# Fitting a helical minibinder to a DUF488 protein

A tryptophan marks this site on a DUF488 domain-containing protein from Alphaproteobacteria. It sits in a hydrophobic patch formed by helices, beside a loop carrying histidine and cysteine. The binder is an 81-residue helical miniprotein.

Target: MSIYIKKHCRLYPEPHDGTRLLVMRYWPRGCSRDQFTQWLPELAPSSQLLNWVKAQYQLKSCDPLLLFGSWRDQYISEMETQTRLITALKHRHENGEDITLLCSCHATDQCHRTILRNLILGIRG

Starting binder: SPEERDLRVISRVVDKAAQGRMSEKEVKEAFRRYLDENESGGQFERMVRIALRLMEEHPELRDTTQDVRQDFVAVTFESMQ

A model of the two together, with the target as the first chain:
Amino acid sequence: MSIYIKKHCRLYPEPHDGTRLLVMRYWPRGCSRDQFTQWLPELAPSSQLLNWVKAQYQLKSCDPLLLFGSWRDQYISEMETQTRLITALKHRHENGEDITLLCSCHATDQCHRTILRNLILGIRG
Amino acid sequence: SPEERDLRVISRVVDKAAQGRMSEKEVKEAFRRYLDENESGGQFERMVRIALRLMEEHPELRDTTQDVRQDFVAVTFESMQ
Repeated sequence: MSIYIKKHCRLYPEPHDGTRLLVMRYWPRGCSRDQFTQWLPELAPSSQLLNWVKAQYQLKSCDPLLLFGSWRDQYISEMETQTRLITALKHRHENGEDITLLCSCHATDQCHRTILRNLILGIRG
Repeated sequence: SPEERDLRVISRVVDKAAQGRMSEKEVKEAFRRYLDENESGGQFERMVRIALRLMEEHPELRDTTQDVRQDFVAVTFESMQ
């Protein structure tokens, strides 16, 4: 049993993906509904957080490492309102379900999918 | 290996930029194309690390390096919507 991270639009479903959860706020262009088991926009960063981070990286004084750290902390805080859903996913994973978290983001280490995977696994660090 | 492939591709772009054969816009476009064509775990983070390290060895690319750094941040957050 595993929690995988994939980019959605250019990767077709594979049998070992298991449950394919789209964790984007907006539906991606060119993707059909049957590519995903479920669309969970509530597990994506809020539009408020995305707008805030966009304003930050347009500043010439922006420090990318501090921005990523602050964004990470804010996303984790937003996910505190999603405890019921995250706990349900944790139980499904513990019961043997393979889960794949999908977003169009190129980054994996600095993407909410990696943070969300850790939250589902109950890893605190 | 993926790292060796990334190094070869990125080095070619950086070398051309240092020789004045690529504009800042063309460098950013080349990196974005490479990301779109190559989807492996951790590739974005490897590319960022390699590209910035190589570009910092070229003082003539100071402005281009700043522009590319900002574009990598933009790419990260643009993709999350």

All structures and binding effects here are model predictions, and experiments could tell a different story.

At the start, the binder's helix 4 lies across the patch, with F77 and M80 against that tryptophan, target W71. Each mutant is built on, and compared with, the incumbent, the best design so far.

## 1. A74W and M80V

Binder A74 rests on target Y57, and M80 on target L50, W71 and C105. Flag on this pair: a predicted affinity loss. The mutant has no reliable docked position. Tryptophan may crowd Y57, or valine may be too short to replace methionine.

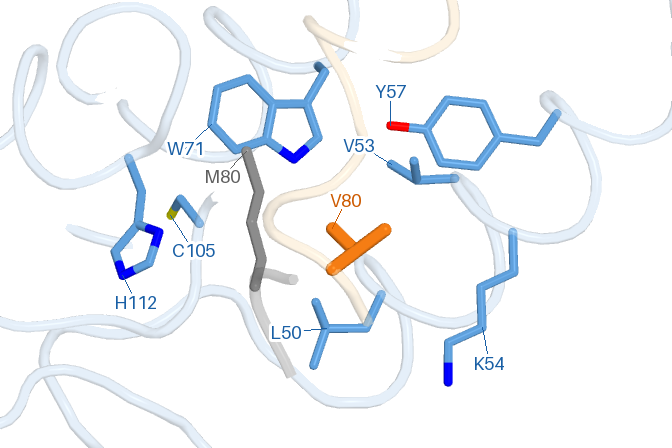
M80V near target L50, W71 and C105, with the old side chain gray, the new one orange and target residues blue. Dashes in these pictures mark polar contacts in a single prediction; the text follows the consensus of the predictions, so the two can differ.

## 2. E39Y and F44M

Binder E39, in a loop, lies against target K7, while F44 in helix 3 grazes target A107. Here's what these edits do in the model: they lower affinity. The complex is again too uncertain to read, and neither edit can be singled out.

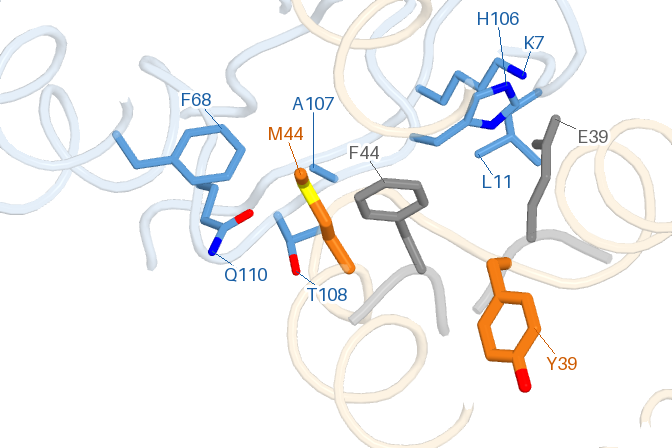
F44M and E39Y laid onto the earlier design's pose, near target K7, F68, A107 and T108.

## 3. L35Q

L35, in the binder's helix 2, has no consistent target contact. The L35Q variant is one to drop, as it is predicted to bind worse. No dependable pose emerges. Perhaps a nonpolar side chain here helps organize the binder.

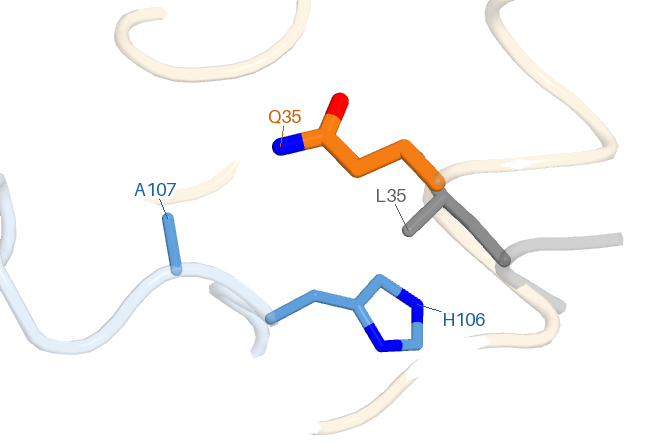
L35Q beside target H106 and A107.

## 4. L52K and R69M

Binder L52 in helix 3 has no regular partner, and R69 in helix 4 leans on target P64. In the modelled complex, this pair is strongly affinity-enhancing, and it becomes the incumbent.

K52 forms a salt bridge with target D63, while M69 keeps the P64 contact with an uncharged side chain. Binder R32 and D36 now pack on target H106, and E39 hydrogen-bonds to the T108 backbone, although T76 leaves target F68. The charge pair and the nonpolar cover for proline are both plausible contributors, but their shares are unknown.

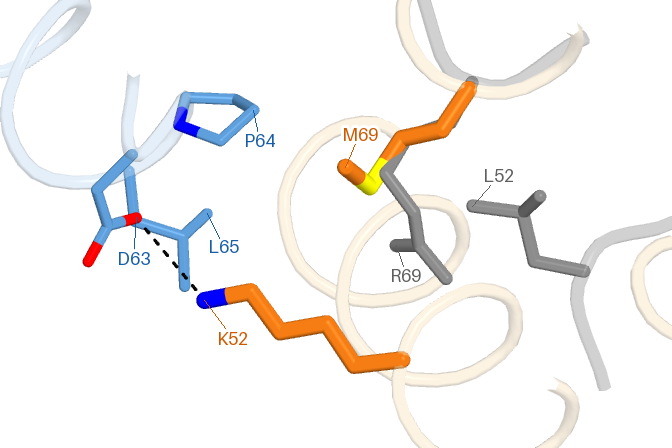
R69M and L52K with target D63, P64 and L65.

## 5. L35M

In the new incumbent, binder L35 touches target H106 and A107. Changing it to methionine neither helps nor hurts computed binding appreciably, so leucine stays. M35 keeps H106 but not A107. Unlike glutamine, methionine preserves the hydrophobic character, which may be enough.

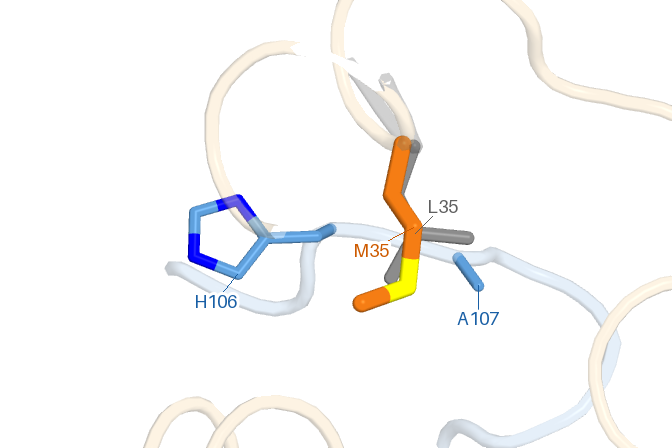
L35M next to target H106 and A107.

## 6. E39K and A74L

Binder E39 now hydrogen-bonds to the side chain and backbone of target T108, and A74 still meets Y57. Flag on these edits: a large predicted affinity loss.

K39 trades the T108 bonds for one to the H106 backbone, and L74 loses Y57, only brushing Q58. Lysine cannot accept hydrogen bonds as glutamate does, and leucine may not fit. Either could be responsible.

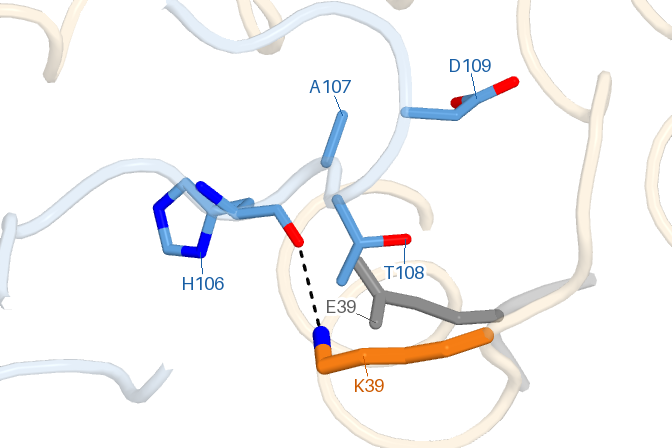
E39K near target H106, A107, T108 and D109.

## 7. A74F

This time binder A74, against target Y57, changes alone. Here's what A74F does to predicted affinity: it lowers it. F74 still contacts Y57, and binder Q70 gains contacts with Y57 and K60, but E39 comes off T108. Bulk here probably shifts the whole binder, which would fit the tryptophan and leucine mutants too.

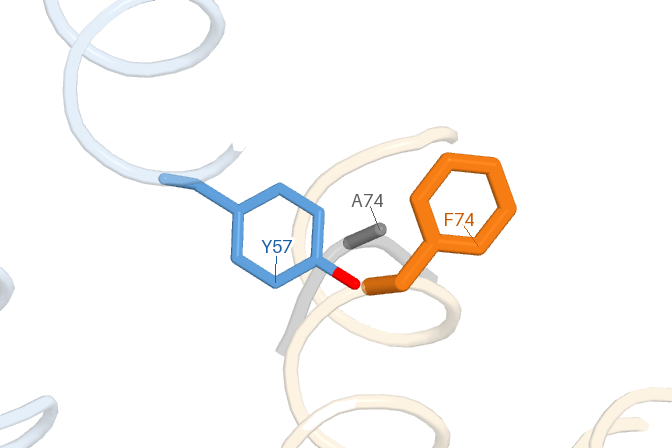
A74F with target Y57.

## 8. D36M

Binder D36 in helix 2 makes a salt bridge with target K7, and both hydrogen-bonds to and packs against H106. The D36M variant brings no real predicted gain or loss, and is not kept. M36 retains only the packing. The polar links may be worth little, or new contacts, such as binder F77 with target Q110, may compensate.

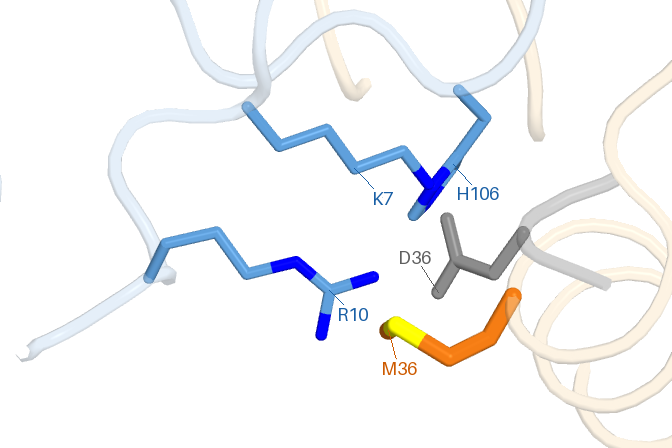
D36M near target K7, R10 and H106.

## 9. L35R and Q81L

Binder L35 sits on target H106 and A107. The terminal Q81 makes a backbone hydrogen bond with target R25 and rests on Y26. For the modelled complex, the pair is strongly affinity-reducing.

R35 keeps leucine's partners, but L81 gives up R25 and Y26 for M24. Losing that terminal attachment could explain the result, as could a charge where leucine and methionine have served.

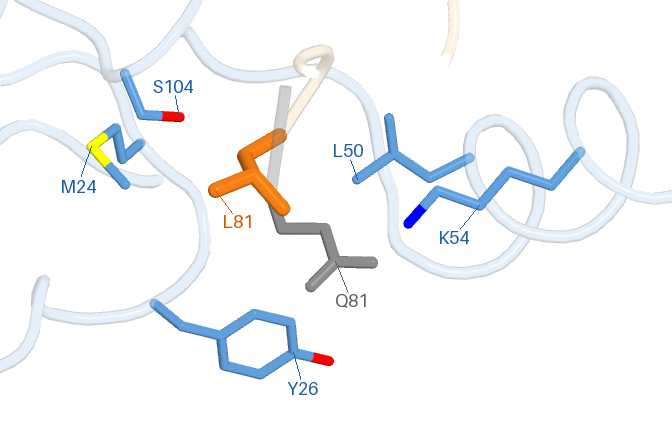
Q81L among target M24, Y26, L50 and S104.

## 10. V73W

V73, in the binder's helix 4, fits against target Y57 and P64. Computed binding suffers badly with V73W. The tryptophan keeps both partners and adds L65, but binder F44 loses P64 and E39 loses its T108 hydrogen bonds. The large ring likely acts as a wedge, gaining local contact at the expense of the wider fit.

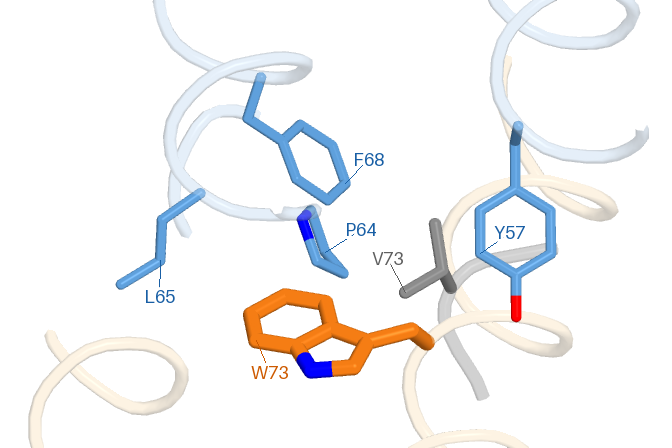
V73W with target Y57, P64, L65 and F68.

## 11. S40E

Binder S40, in the loop, only skims target D109. Flag on S40E: a predicted no-op for affinity, so serine stays. E40 is just as marginal a contact, probably too peripheral for its charge to matter.

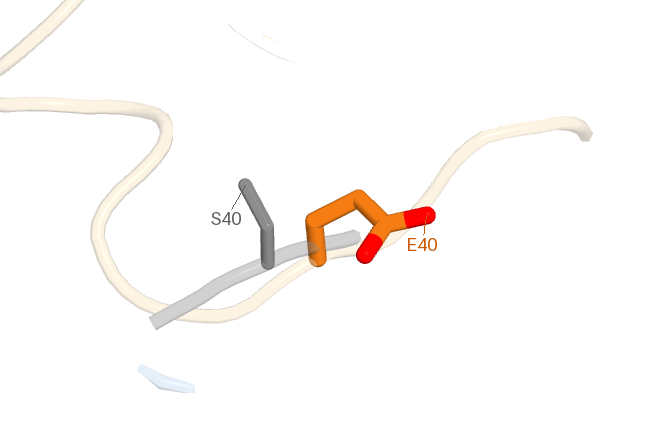
S40E, with no target residue close enough to draw.

## 12. T76F

Binder T76 in helix 4 makes only glancing contact with target A107 and Q110. Here's what T76F does: it raises predicted affinity, making a new incumbent.

F76 packs against target F68 and Q110, and binder Q43 and F44 gain backbone hydrogen bonds to Q110, though F44 gives up some packing. The ring appears to fill space that threonine left empty, whereas positions 73 and 74 were already in contact.

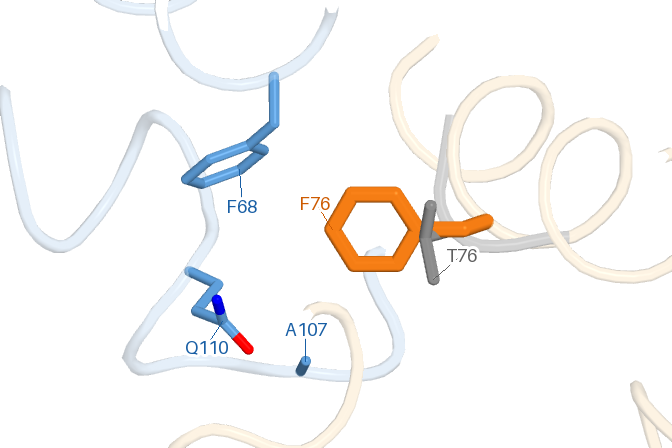
T76F with target F68, A107 and Q110.

## 13. E39M and K52S

Binder E39 lies along target H106, A107 and T108, hydrogen-bonding to the last, and K52 pairs with target D63. This variant is another to drop, with far worse predicted binding.

M39 touches only H106, S52 has no lasting contact, and binder R49 and M69 come away from L65 and P64. Removing polar anchors on both sides probably loosens the interface, though their separate costs are unknown.

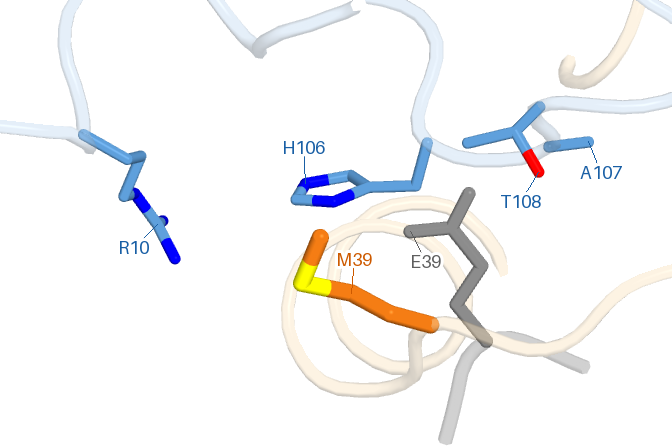
E39M near target R10, H106, A107 and T108.

## 14. S11L

S11, in the binder's helix 1, has no stable contact with the target. In the model, S11L is an affinity-reducing change. L11 makes no stable contact either, and the small shifts elsewhere do not explain the loss.

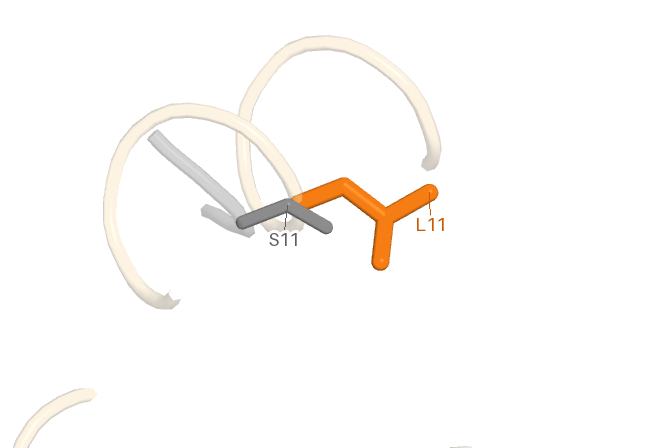
S11L, with no target residue within drawing range.

## 15. D6E and D71L

Neither binder D6 in helix 1 nor binder D71 in helix 4 regularly touches the target. Together, the edits leave computed binding about where it was, and are not carried forward. Both new side chains stay off the interface, presumably leaving them little influence.

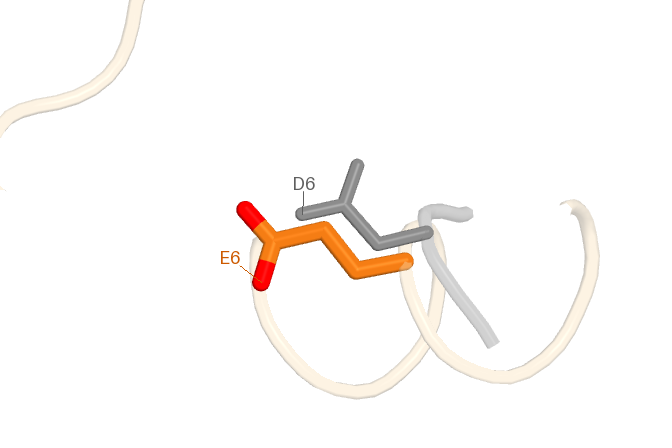
D6E, with no target residue near enough to show.

## 16. G41E

G41, in the binder's loop, is at the fringe of contact with target D109. Flag on G41E: essentially no predicted change, so glycine stays. E41 packs on D109 but brings like charges together. The effects may cancel, or solvent may screen the repulsion.

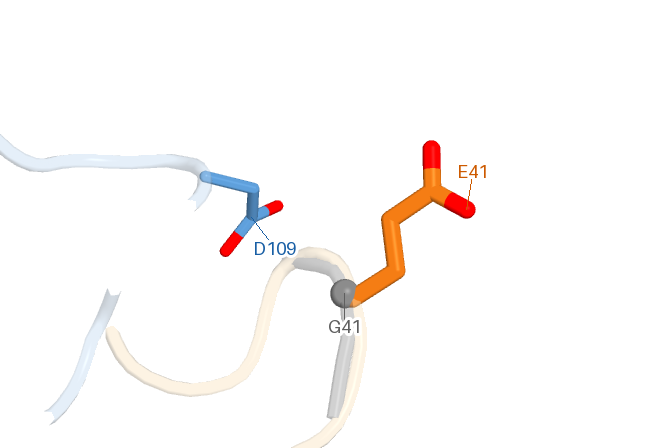
G41E beside target D109.

## 17. V48E

Binder V48 in helix 3 covers target P64 and L65. Here's what V48E does to modelled affinity: it lowers it sharply. E48 loses that packing and puts a negative charge near target D63, while binder E39 loses its T108 hydrogen bonds. Repulsion combined with lost hydrophobic contact likely makes this worse than glutamate at 40 or 41.

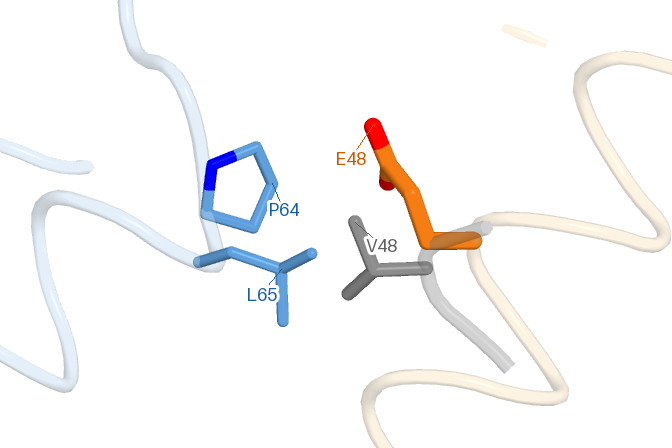
V48E with target P64 and L65.

## What this target wants

The best design is mutant 12, which carries L52K, R69M and T76F. Its interface is confidently modelled, and it is predicted to bind far better than the start.

Final binder: SPEERDLRVISRVVDKAAQGRMSEKEVKEAFRRYLDENESGGQFERMVRIAKRLMEEHPELRDTTQDVMQDFVAVFFESMQ

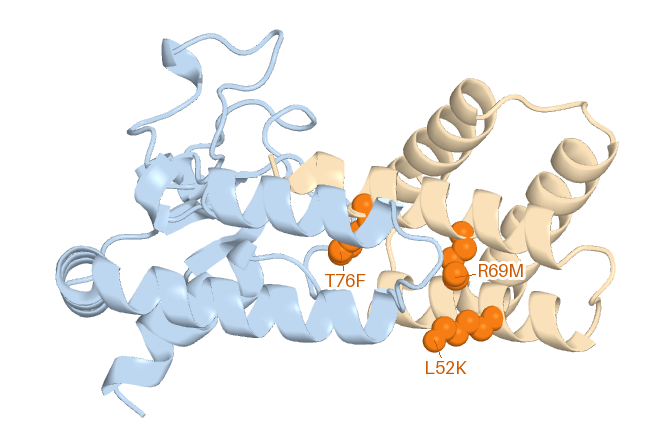
The final complex, with the target pale blue, the binder pale orange and side chains that differ from the start as orange spheres.

The predictions favor a hydrophobic face on helix 4, sized to the space available. Binder F77 and M80 meet target W71 and its neighbors, although neither was tested alone, and an aromatic ring at 76 reaches F68 and Q110. Against target Y57, compact side chains such as V73 and A74 fare best. Binder F44, V48 and M69 cover target P64.

Around that core, the favored design has a positive charge at binder 52 for target D63, a hydrogen-bond acceptor at 39 for T108, and Q81 beside R25 and Y26. Support for these comes from paired edits, so it is less direct. Position 35 seems to prefer leucine or methionine, while 36, 40 and 41 tolerate the substitutions tried.

The predictions argue against bulk at binder 73 or 74, an acid at 48, leucine at 11, and new contacts that pull the binder's loop off target T108.